# Tuning a minibinder against an S1 motif protein

The target is an S1 motif domain-containing protein from Bacillota.

Target sequence: MSEEMKIDDMTQGNVKEETMADYEDHFDDANPWNRVTEYMEKNTILPVKVEGVVNGGVIVMVEGLRGFVPASKLSLSYIEDLETYLLKEIEVRVIDVDQANNRLVLSAREILKEREKEERERQIASVKVGTVMSGTVETLQNYGAFVKLENGLSGLVHVSQISRQRVKFPSDVLNVGDEVQVKVIGIKDGKISLSMKALEEVQEEPEEKVEIPKAEDIGTNLGDLFKNLKL

Starting minibinder, 87 residues: GPPNISEEELRELLRELIRLFRRMAEEDEFDPEEMDQFFSKVQQKASDKIYEMFLEMVLFWFMGNAEFFENMDESELEELVQFLKSQ

In silico complex, binder last:
């Protein structure tokens, strides 16, 4: 389709129309395929506008080339209606260049993952061992329960940390959706370890005092073995 | 009595757990179903004591000791097999 450019439509102050600059040949010595290959090699973040929606993704323009962003690469979550992306400005990286097949593939997903990870790391830095928090059971596994905390972070209540009474399976005492109180007993490598056991009251009148186990005692027998297995 | 698991079966279970740890770390995505299926297998093949020790390995990994499992060589693996078998 040739759209006639209305040269006189541009409002001018002291600026002349730049119609010749608007039509620079994309096939000159600065080959756009070389430019997008460089973007891929340097992991360059490119601001682009979604100009079309197709089956399985969206179309953007990069250096005058049509690029494809698969639906799975647009967001961290499922997208019910790709049409909501039309004319949106998004940030992407080049992930595949194949000049022979006229293929340029881009992704926003890795950028979004990096930003989510940075936000999560910042939030984790604000949490201290020993903090008591409310949370909701998200998933139950044989080895423990993952609890979503009120600050939006998730942590693991290992099966050994659910109750002072022996618990063989978390599902015997917990249900998904249960609201629980937990104590942070460890934070390392972006992982939060939680304990419900640490907050449990002693059930019987003490003839001898029962101490709440300290966080450093968890898994100590096997942990000591693993530390000693250095060859 | 508890199941009498062989050293070879223990070794295979340990390799499977280490592979699961690597998948969880590399993909930055937790797959709860794979780990549950693994523990169901351990429950069927091994004593309750060995099952509990595998549970402690998950806790050990989660508390920041993933590098121990990623860097485990065959000699260390064999020592762990012998330790588990002796329990």
């Amino acid at each position: 389709m040739s759209e006639e450019m209305k040269i006189d439509d541009m409002t001018q102050g002291n600026v002349k129309e730049e119609t010749m600059a608007d039509y620079e040949d994309h096939f000159d010595d600065a080959n756009p395929w070389n430019r997008v290959t460089e973007y891929m090699e340097k992991n360059t973040i490119l601001p682009v506008k979604v100009e079309g929606v197709v089956n399985g993704g969206v179309i953007v323009m990069v250096e005058g080339l049509r690029g494809f962003v698969p639906a799975s690469k647009l967001s961290l979550s499922y997208i019910e209606d790709l049409e909501t992306y039309l004319l949106k400005e998004i940030e992407v990286r080049v992930i595949d260049v194949d000049q022979a097949n006229n293929r340029l593939v881009l992704s926003a997903r890795e950028i979004l993952k990096e930003r989510e990870k940075e936000e999560r790391e910042r939030q984790i830095a604000s949490v201290k061992v020993g903090t008591v928090m409310s949370g909701t059971v998200e998933t139950l596994q044989n080895y423990g329960a993952f609890v979503k905390l009120e600050n939006g972070l998730s942590g693991l209540v290992h099966v050994s940390q659910i109750s002072r009474q022996r618990v063989k399976f978390p599902s015997d005492v917990l249900n998904v959706g249960d609201e629980v109180q937990v104590k942070v007993i460890g934070i390392k490598d972006g992982k939060i370890s939680l304990s419900m056991k640490a907050l449990e009251e002693v059930q019987e009148e003490p003839e001898e005092k029962v101490e709440i186990p300290k966080a450093e005692d968890i898994g100590t027998n096997l942990g000591d073995l693993f530390k000693n297995l250095k060859l | 009595g508890p199941p009498n698991i062989s050293e070879e079966e223990l070794r295979e279970l340990l390799r499977e757990l280490i592979r699961l740890f690597r998948r969880m770390a590399e993909e930055d995505e937790f797959d709860p179903e794979e780990m549950d299926q693994f523990f169901s297998k351990v429950q069927q093949k091994a004593s309750d004591k060995i099952y509990e020790m595998f549970l402690e390995m998950v806790l050990f990994w989660f508390m920041g000791n993933a590098e121990f499992f990623e860097n485990m060589d065959e000699s260390e693996l064999e020592e762990l097999v012998q330790f588990l078998k002796s329990q």

Every structure and every verdict on binding here comes from calculation, not from experiment.

## The third helix and the binder's C-terminal end

Trial 1, F62N + F83H, is predicted to be very harmful relative to the starting design, which serves as the reference. The binder's Phe62, in its third helix, lies against the target's Phe146, Leu156, Lys191 and Ile192, while Phe83, in the fifth helix, meets the target's Leu222 and Leu225. The variant cannot be placed reliably. Both substitutions make a hydrophobic contact more polar, and either could be responsible.

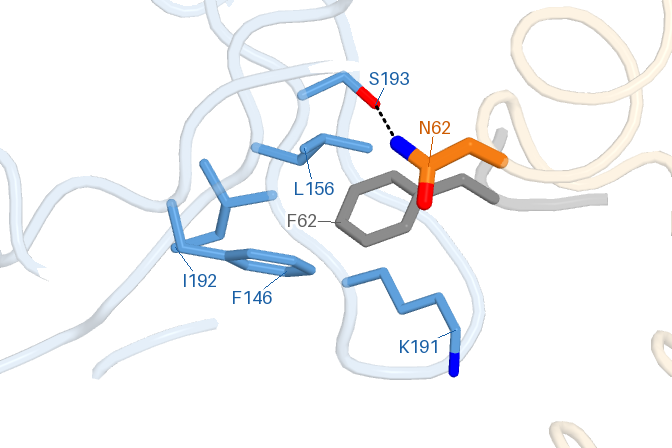
F62N beside target Phe146, Leu156 and Lys191, with the old side chain gray, the new one orange and target residues blue. Dashes in these pictures mark polar contacts in a single prediction; the discussion ignores those that don't recur across predictions.

Trial 2, L59F + D73N, ranks worse. The binder's Leu59 rests on the target's His158 and Ile218, whereas its loop residue Asp73 has no lasting partner on the target. The modelled arrangement is too uncertain to reveal a cause.

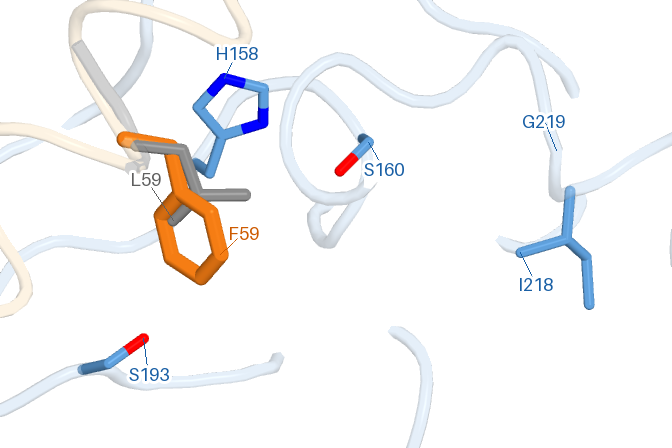
L59F near target His158 and Ile218.

Trial 3, M72L, is predicted to be harmless but brings no gain, so the reference stands. Neither side chain at this binder loop position engages the target steadily. Elsewhere, the binder's Gln43 loses touch with the target's Phe169, at no evident cost.

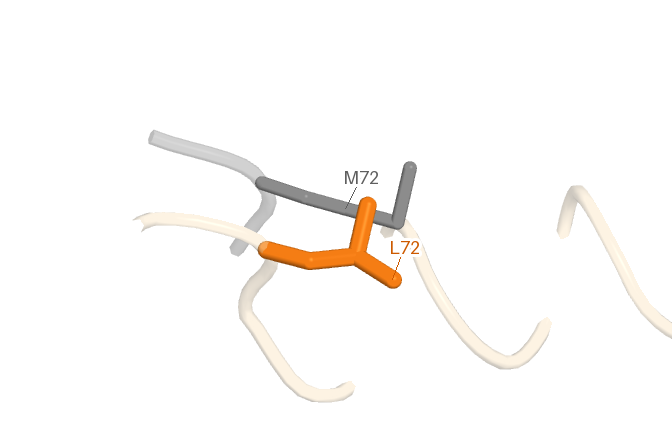
M72L, with no target residue close enough to be drawn.

Trial 4, W61Q + E79M, is disfavored by the calculation. The binder's Trp61 lies against target Lys191, and its Glu79 against target Leu229. An indole ring can cover the hydrocarbon stem of a lysine better than glutamine can, but the variant has no dependable pose and the two effects cannot be separated.

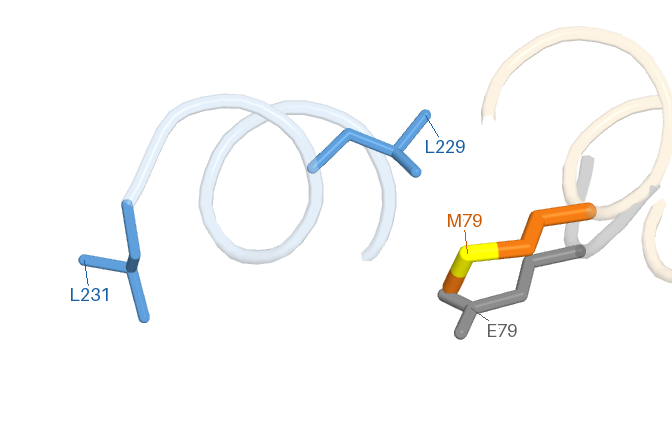
E79M near target Leu229 and Leu231.

Trial 5, L59F alone, ranks level with the reference and is not kept. The ring retains leucine's contacts with the target's His158 and Ile218 and also reaches Gln161 and Ile185, so the site appears to accept extra bulk without rewarding it. By inference, the loss in trial 2 comes from D73N or from the pairing.

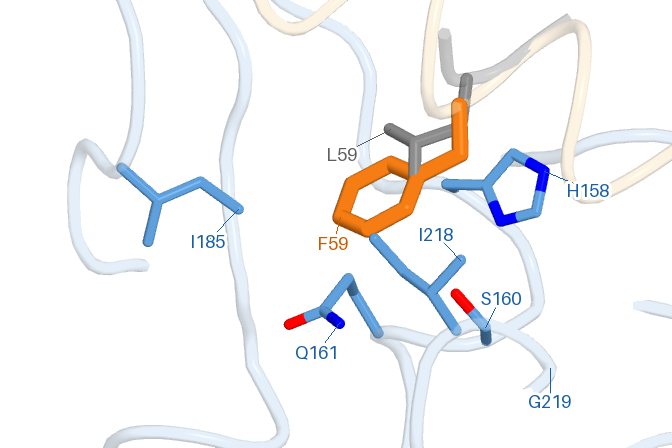
L59F among target His158, Gln161, Ile185 and Ile218.

Trial 6, L80E, is predicted to destabilize the complex. Leu80, in the binder's fifth helix, sits against the target's helical Phe226. No trustworthy pose emerges with glutamate, probably because a carboxylate is costly to bury against an aromatic face.

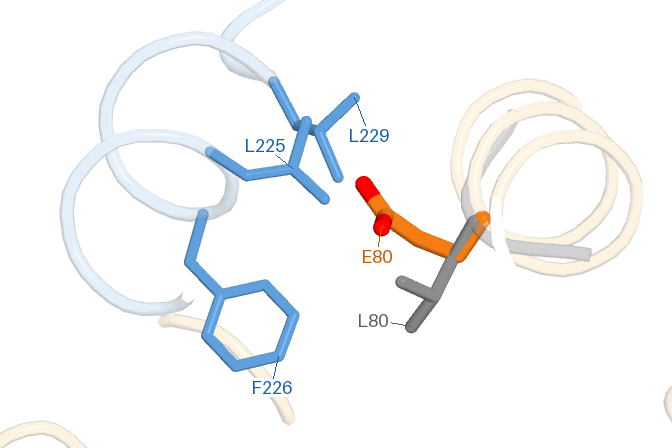
L80E, overlaid on the earlier pose, near target Leu225, Phe226 and Leu229.

Trial 7, L55Y + F62L, ranks far worse. The binder's Leu55 touches the target's Tyr143 and hydrogen-bonds through its backbone to His158. Tyrosine may crowd that spot, while leucine at 62 offers less surface to the target's Phe146 and Leu156. With the variant's placement unresolved, both ideas remain conjecture.

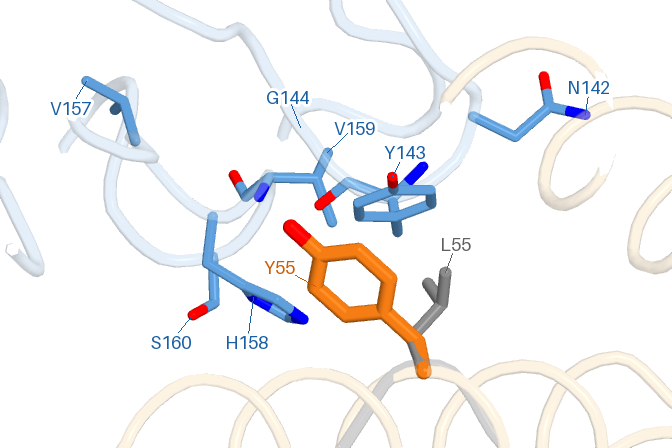
L55Y, overlaid on the earlier pose, near target Tyr143 and His158.

## The second helix and the target's strands

Trial 8, P32N, is predicted to be helpful and becomes the reference. Pro32, in the binder's second helix, leans on the target's Gln141, whereas asparagine only grazes Gln141 and Tyr143. The binder shifts: its Asp36 gives up hydrogen bonds to target Asn142, and its Met63 gains contact with target Ile187 and Lys191. The benefit may come from this repositioning, since Asn32 itself touches so little.

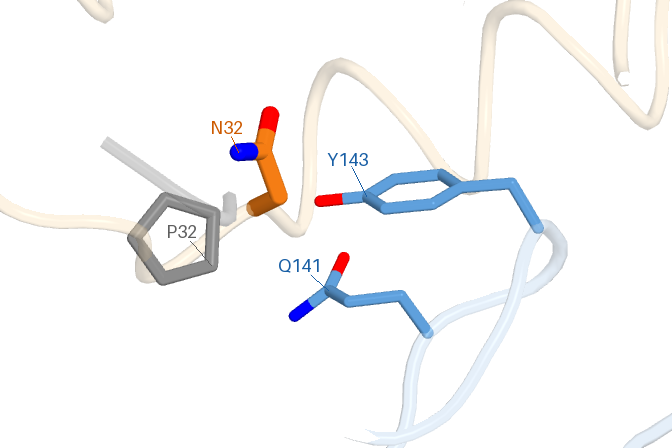
P32N beside target Gln141 and Tyr143.

In trial 9, the calculation disfavors N65Q. This residue of the binder's fourth helix trades a faint contact with target Lys188 for an equally faint one with Leu231. The pose moves, adding contacts with target Tyr143 and Asn221 but separating the binder's Phe62 from Phe146 and its Met63 from Ile187 and Lys191. Those losses plausibly outweigh the gains.

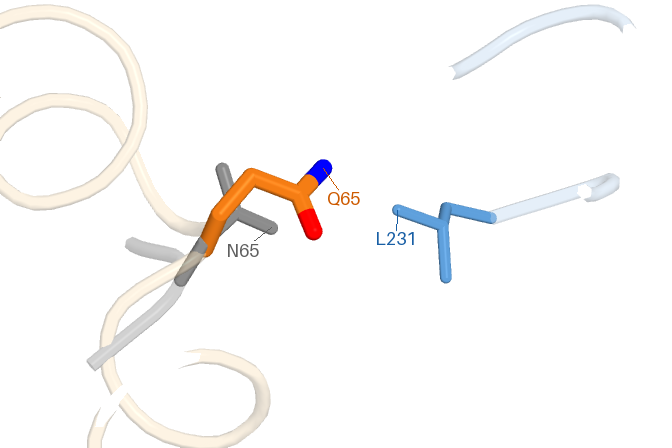
N65Q near target Leu231, with the old binder overlaid on the new pose.

Trial 10, F39Y + F60H, is predicted to destabilize the complex greatly. Tyrosine at binder position 39 keeps the target's Asn142 and adds Tyr143. At 60, phenylalanine lies along the target's Asp224 and Leu225, while the more polar histidine meets Phe226 instead. The binder moves, again breaking the contacts of Phe62 with Phe146 and of Met63 with Ile187 and Lys191. Histidine may suit this oily helix poorly, though its effect is not isolated.

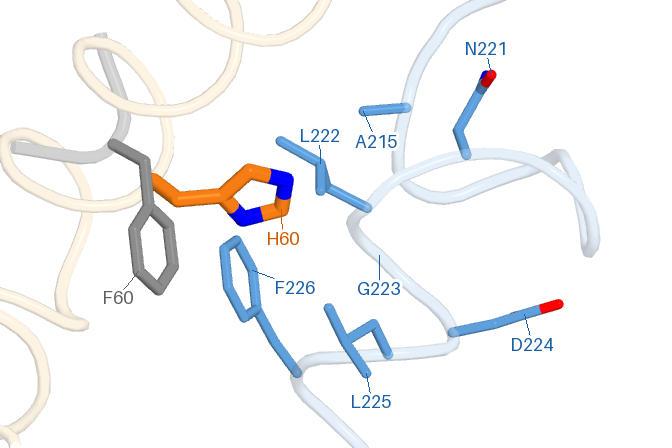
F60H near target Asp224, Leu225 and Phe226.

Trial 11, N32Y + M63I, ranks far below the reference. The binder's Asn32 only brushes the target, but its Met63 lies across target Gly186, Ile187, Lys188, Lys191 and Ser193. Branched isoleucine may fit there less easily than flexible methionine, or tyrosine may be too large at 32. No reliable pose is available to decide.

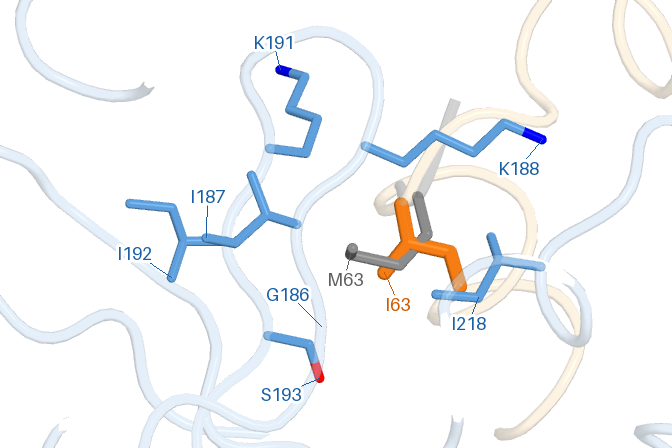
M63I, overlaid on the earlier pose, near target Ile187, Lys191 and Ser193.

Trial 12, D36N + F62W, is predicted to stabilize the complex, and both substitutions enter the reference. The binder's Asp36 only skims the target's Gln141 and Asn142, but asparagine forms a hydrogen bond to the Asn142 backbone. Trp62 keeps the contacts with target Phe146, Leu156 and Lys191 and adds a hydrogen bond to the Ile192 backbone, which phenylalanine's ring cannot donate. As the pose shifts, the binder's Glu56 reaches Leu222 and its Trp61 reaches Lys191, while Met63 leaves Ile187 and Lys191. Either substitution could account for the gain.

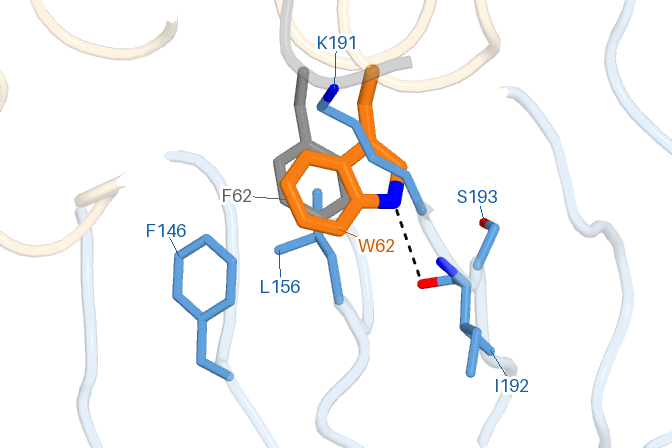
F62W among target Phe146, Leu156, Lys191 and Ile192.

## Around Tyr143 and the edges of the interface

Trial 13, N32M + L55Y, is strongly disfavored by the calculation. In the reference, the binder's Asn32 grazes target Gln141 and its Leu55 still rests on Tyr143. The variant's position is again uncertain. Both trials containing Tyr55 fare very badly, which suggests crowding, although each carries another substitution.

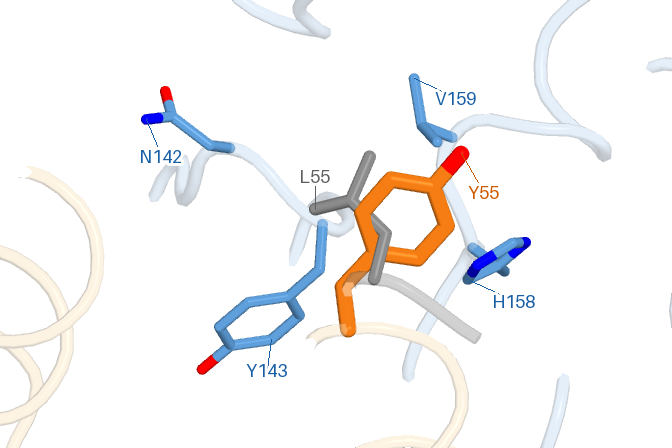
L55Y near target Tyr143 and His158.

Trial 14, M24Y + E76V, is predicted to be neutral and is not adopted. In the binder's first helix, Met24 brushes target Tyr143, whereas tyrosine reaches Lys191. Valine at 76 touches target Leu229, as glutamate does. The binder's Phe30 swaps Phe146 for Tyr143, and its Tyr51 gains a hydrogen bond to target Asn142 as Asn36 loses one. These exchanges seem to cancel.

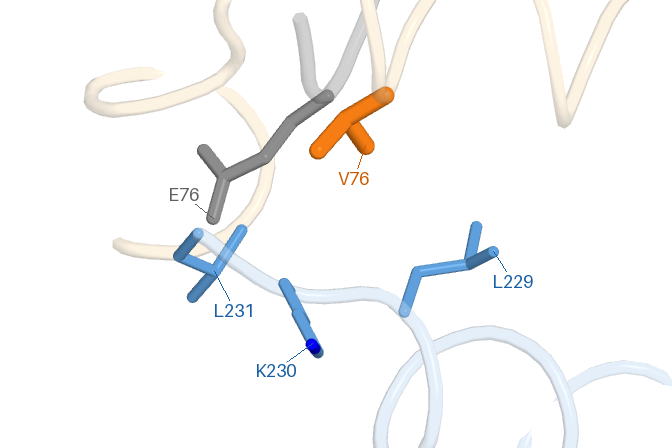
E76V beside target Leu229.

Trial 15, D31N + N32Y, ranks much worse. The binder's loop residue Asp31 touches target Thr139, a contact that asparagine does not hold. Tyr32 settles against the target's Gln141 and Phe146, while the binder's Phe30 loses Phe146 and its Glu56 loses Leu222. The new ring may displace Phe30, so an added contact need not be a net gain, though D31N could share the blame.

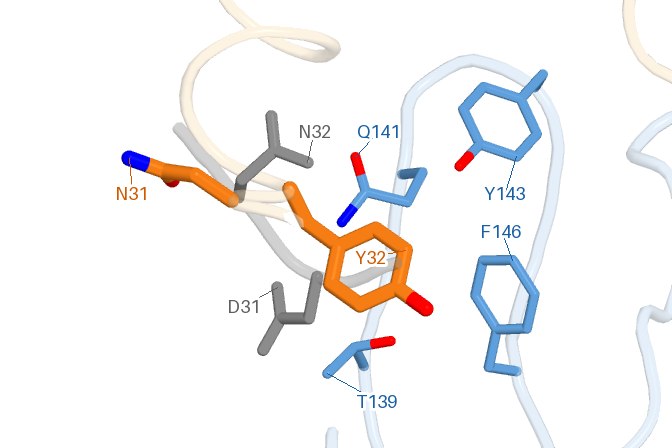
D31N + N32Y near target Thr139, Gln141 and Phe146.

Trial 16, F39L + M63Q, is predicted to be severely harmful. Leucine at binder position 39 still touches the target's Asn142 and Tyr143, and Gln63 turns methionine's contact with target Ser193 into a hydrogen bond. The binder's Ser40 also gains a hydrogen bond, to Asn142. However, Trp61 parts from Lys191 and Trp62 loses its bond to the Ile192 backbone. The new polar contacts apparently fail to compensate for disturbing the two tryptophans.

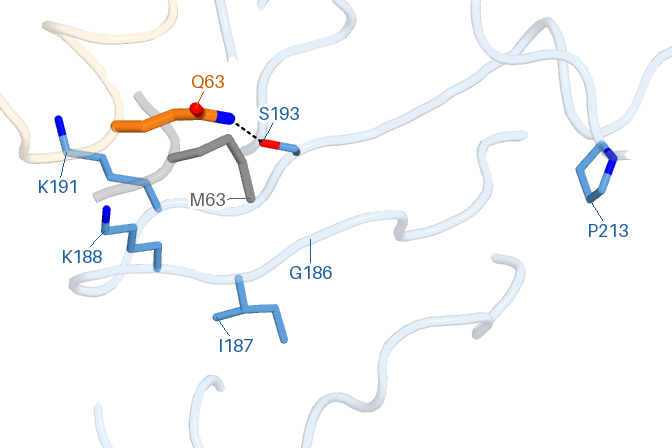
M63Q near target Lys191 and Ser193.

Trial 17, N36G + Q43L, is favored by the calculation and replaces the reference. Glycine at binder position 36 forfeits the hydrogen bond to the target's Asn142 backbone and only skims Gln141 and Tyr143. Leu43 meets target Phe169 as glutamine does, but with a nonpolar side chain better matched to a ring. The binder's Phe39 leaves Asn142, its Phe30 gains Tyr143, and its Asn32 gains Phe146 and a backbone hydrogen bond to Tyr143. Glycine may give the helix room to settle, but the credit cannot be divided.

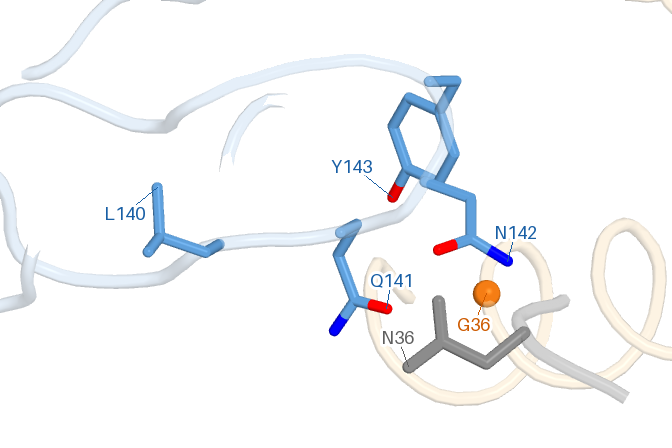
N36G near target Gln141, Asn142 and Tyr143.

## The final complex

The best design carries P32N + D36G + Q43L + F62W relative to the start. It ranks far better than the starting design, and its interface is predicted with confidence.

Final sequence: GPPNISEEELRELLRELIRLFRRMAEEDEFDNEEMGQFFSKVLQKASDKIYEMFLEMVLFWWMGNAEFFENMDESELEELVQFLKSQ

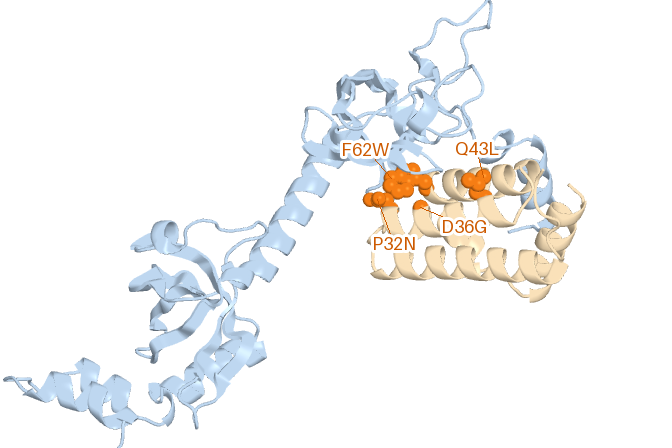
The final complex, with the target pale blue, the binder pale orange and side chains that differ from the start as orange spheres.

## What the target wants from a binder

The predictions favor a largely hydrophobic third helix at the center of the interface. Binder position 62 appears to need a large aromatic against the target's Phe146, Leu156 and Lys191, with tryptophan also able to hydrogen-bond to Ile192 and Ser193. Around it, the favored design keeps Trp61, Met63 and Leu55, while position 59 accepts leucine or phenylalanine. The binder's Phe60, Phe68, Leu80 and Phe83 cover the target's nonpolar Leu222, Leu225 and Phe226.

Near the target's Gln141 and Tyr143, the calculations favor a small, polar asparagine at binder position 32 and, as a pair, glycine at 36 with leucine at 43 facing Phe169. The binder's Phe30, Met35 and Phe39 gather around Tyr143. Its Asp28, Asp48 and Glu52 form modelled salt bridges with the target's Lys117, Lys168 and Arg166, respectively, although no trial tests them.

The clearest things to avoid are glutamate at binder position 80 and glutamine at 65, each disfavored on its own. Paired substitutions argue more tentatively against tyrosine at 55, bulky residues at 32, and smaller or more polar residues at 60 to 63 and 83.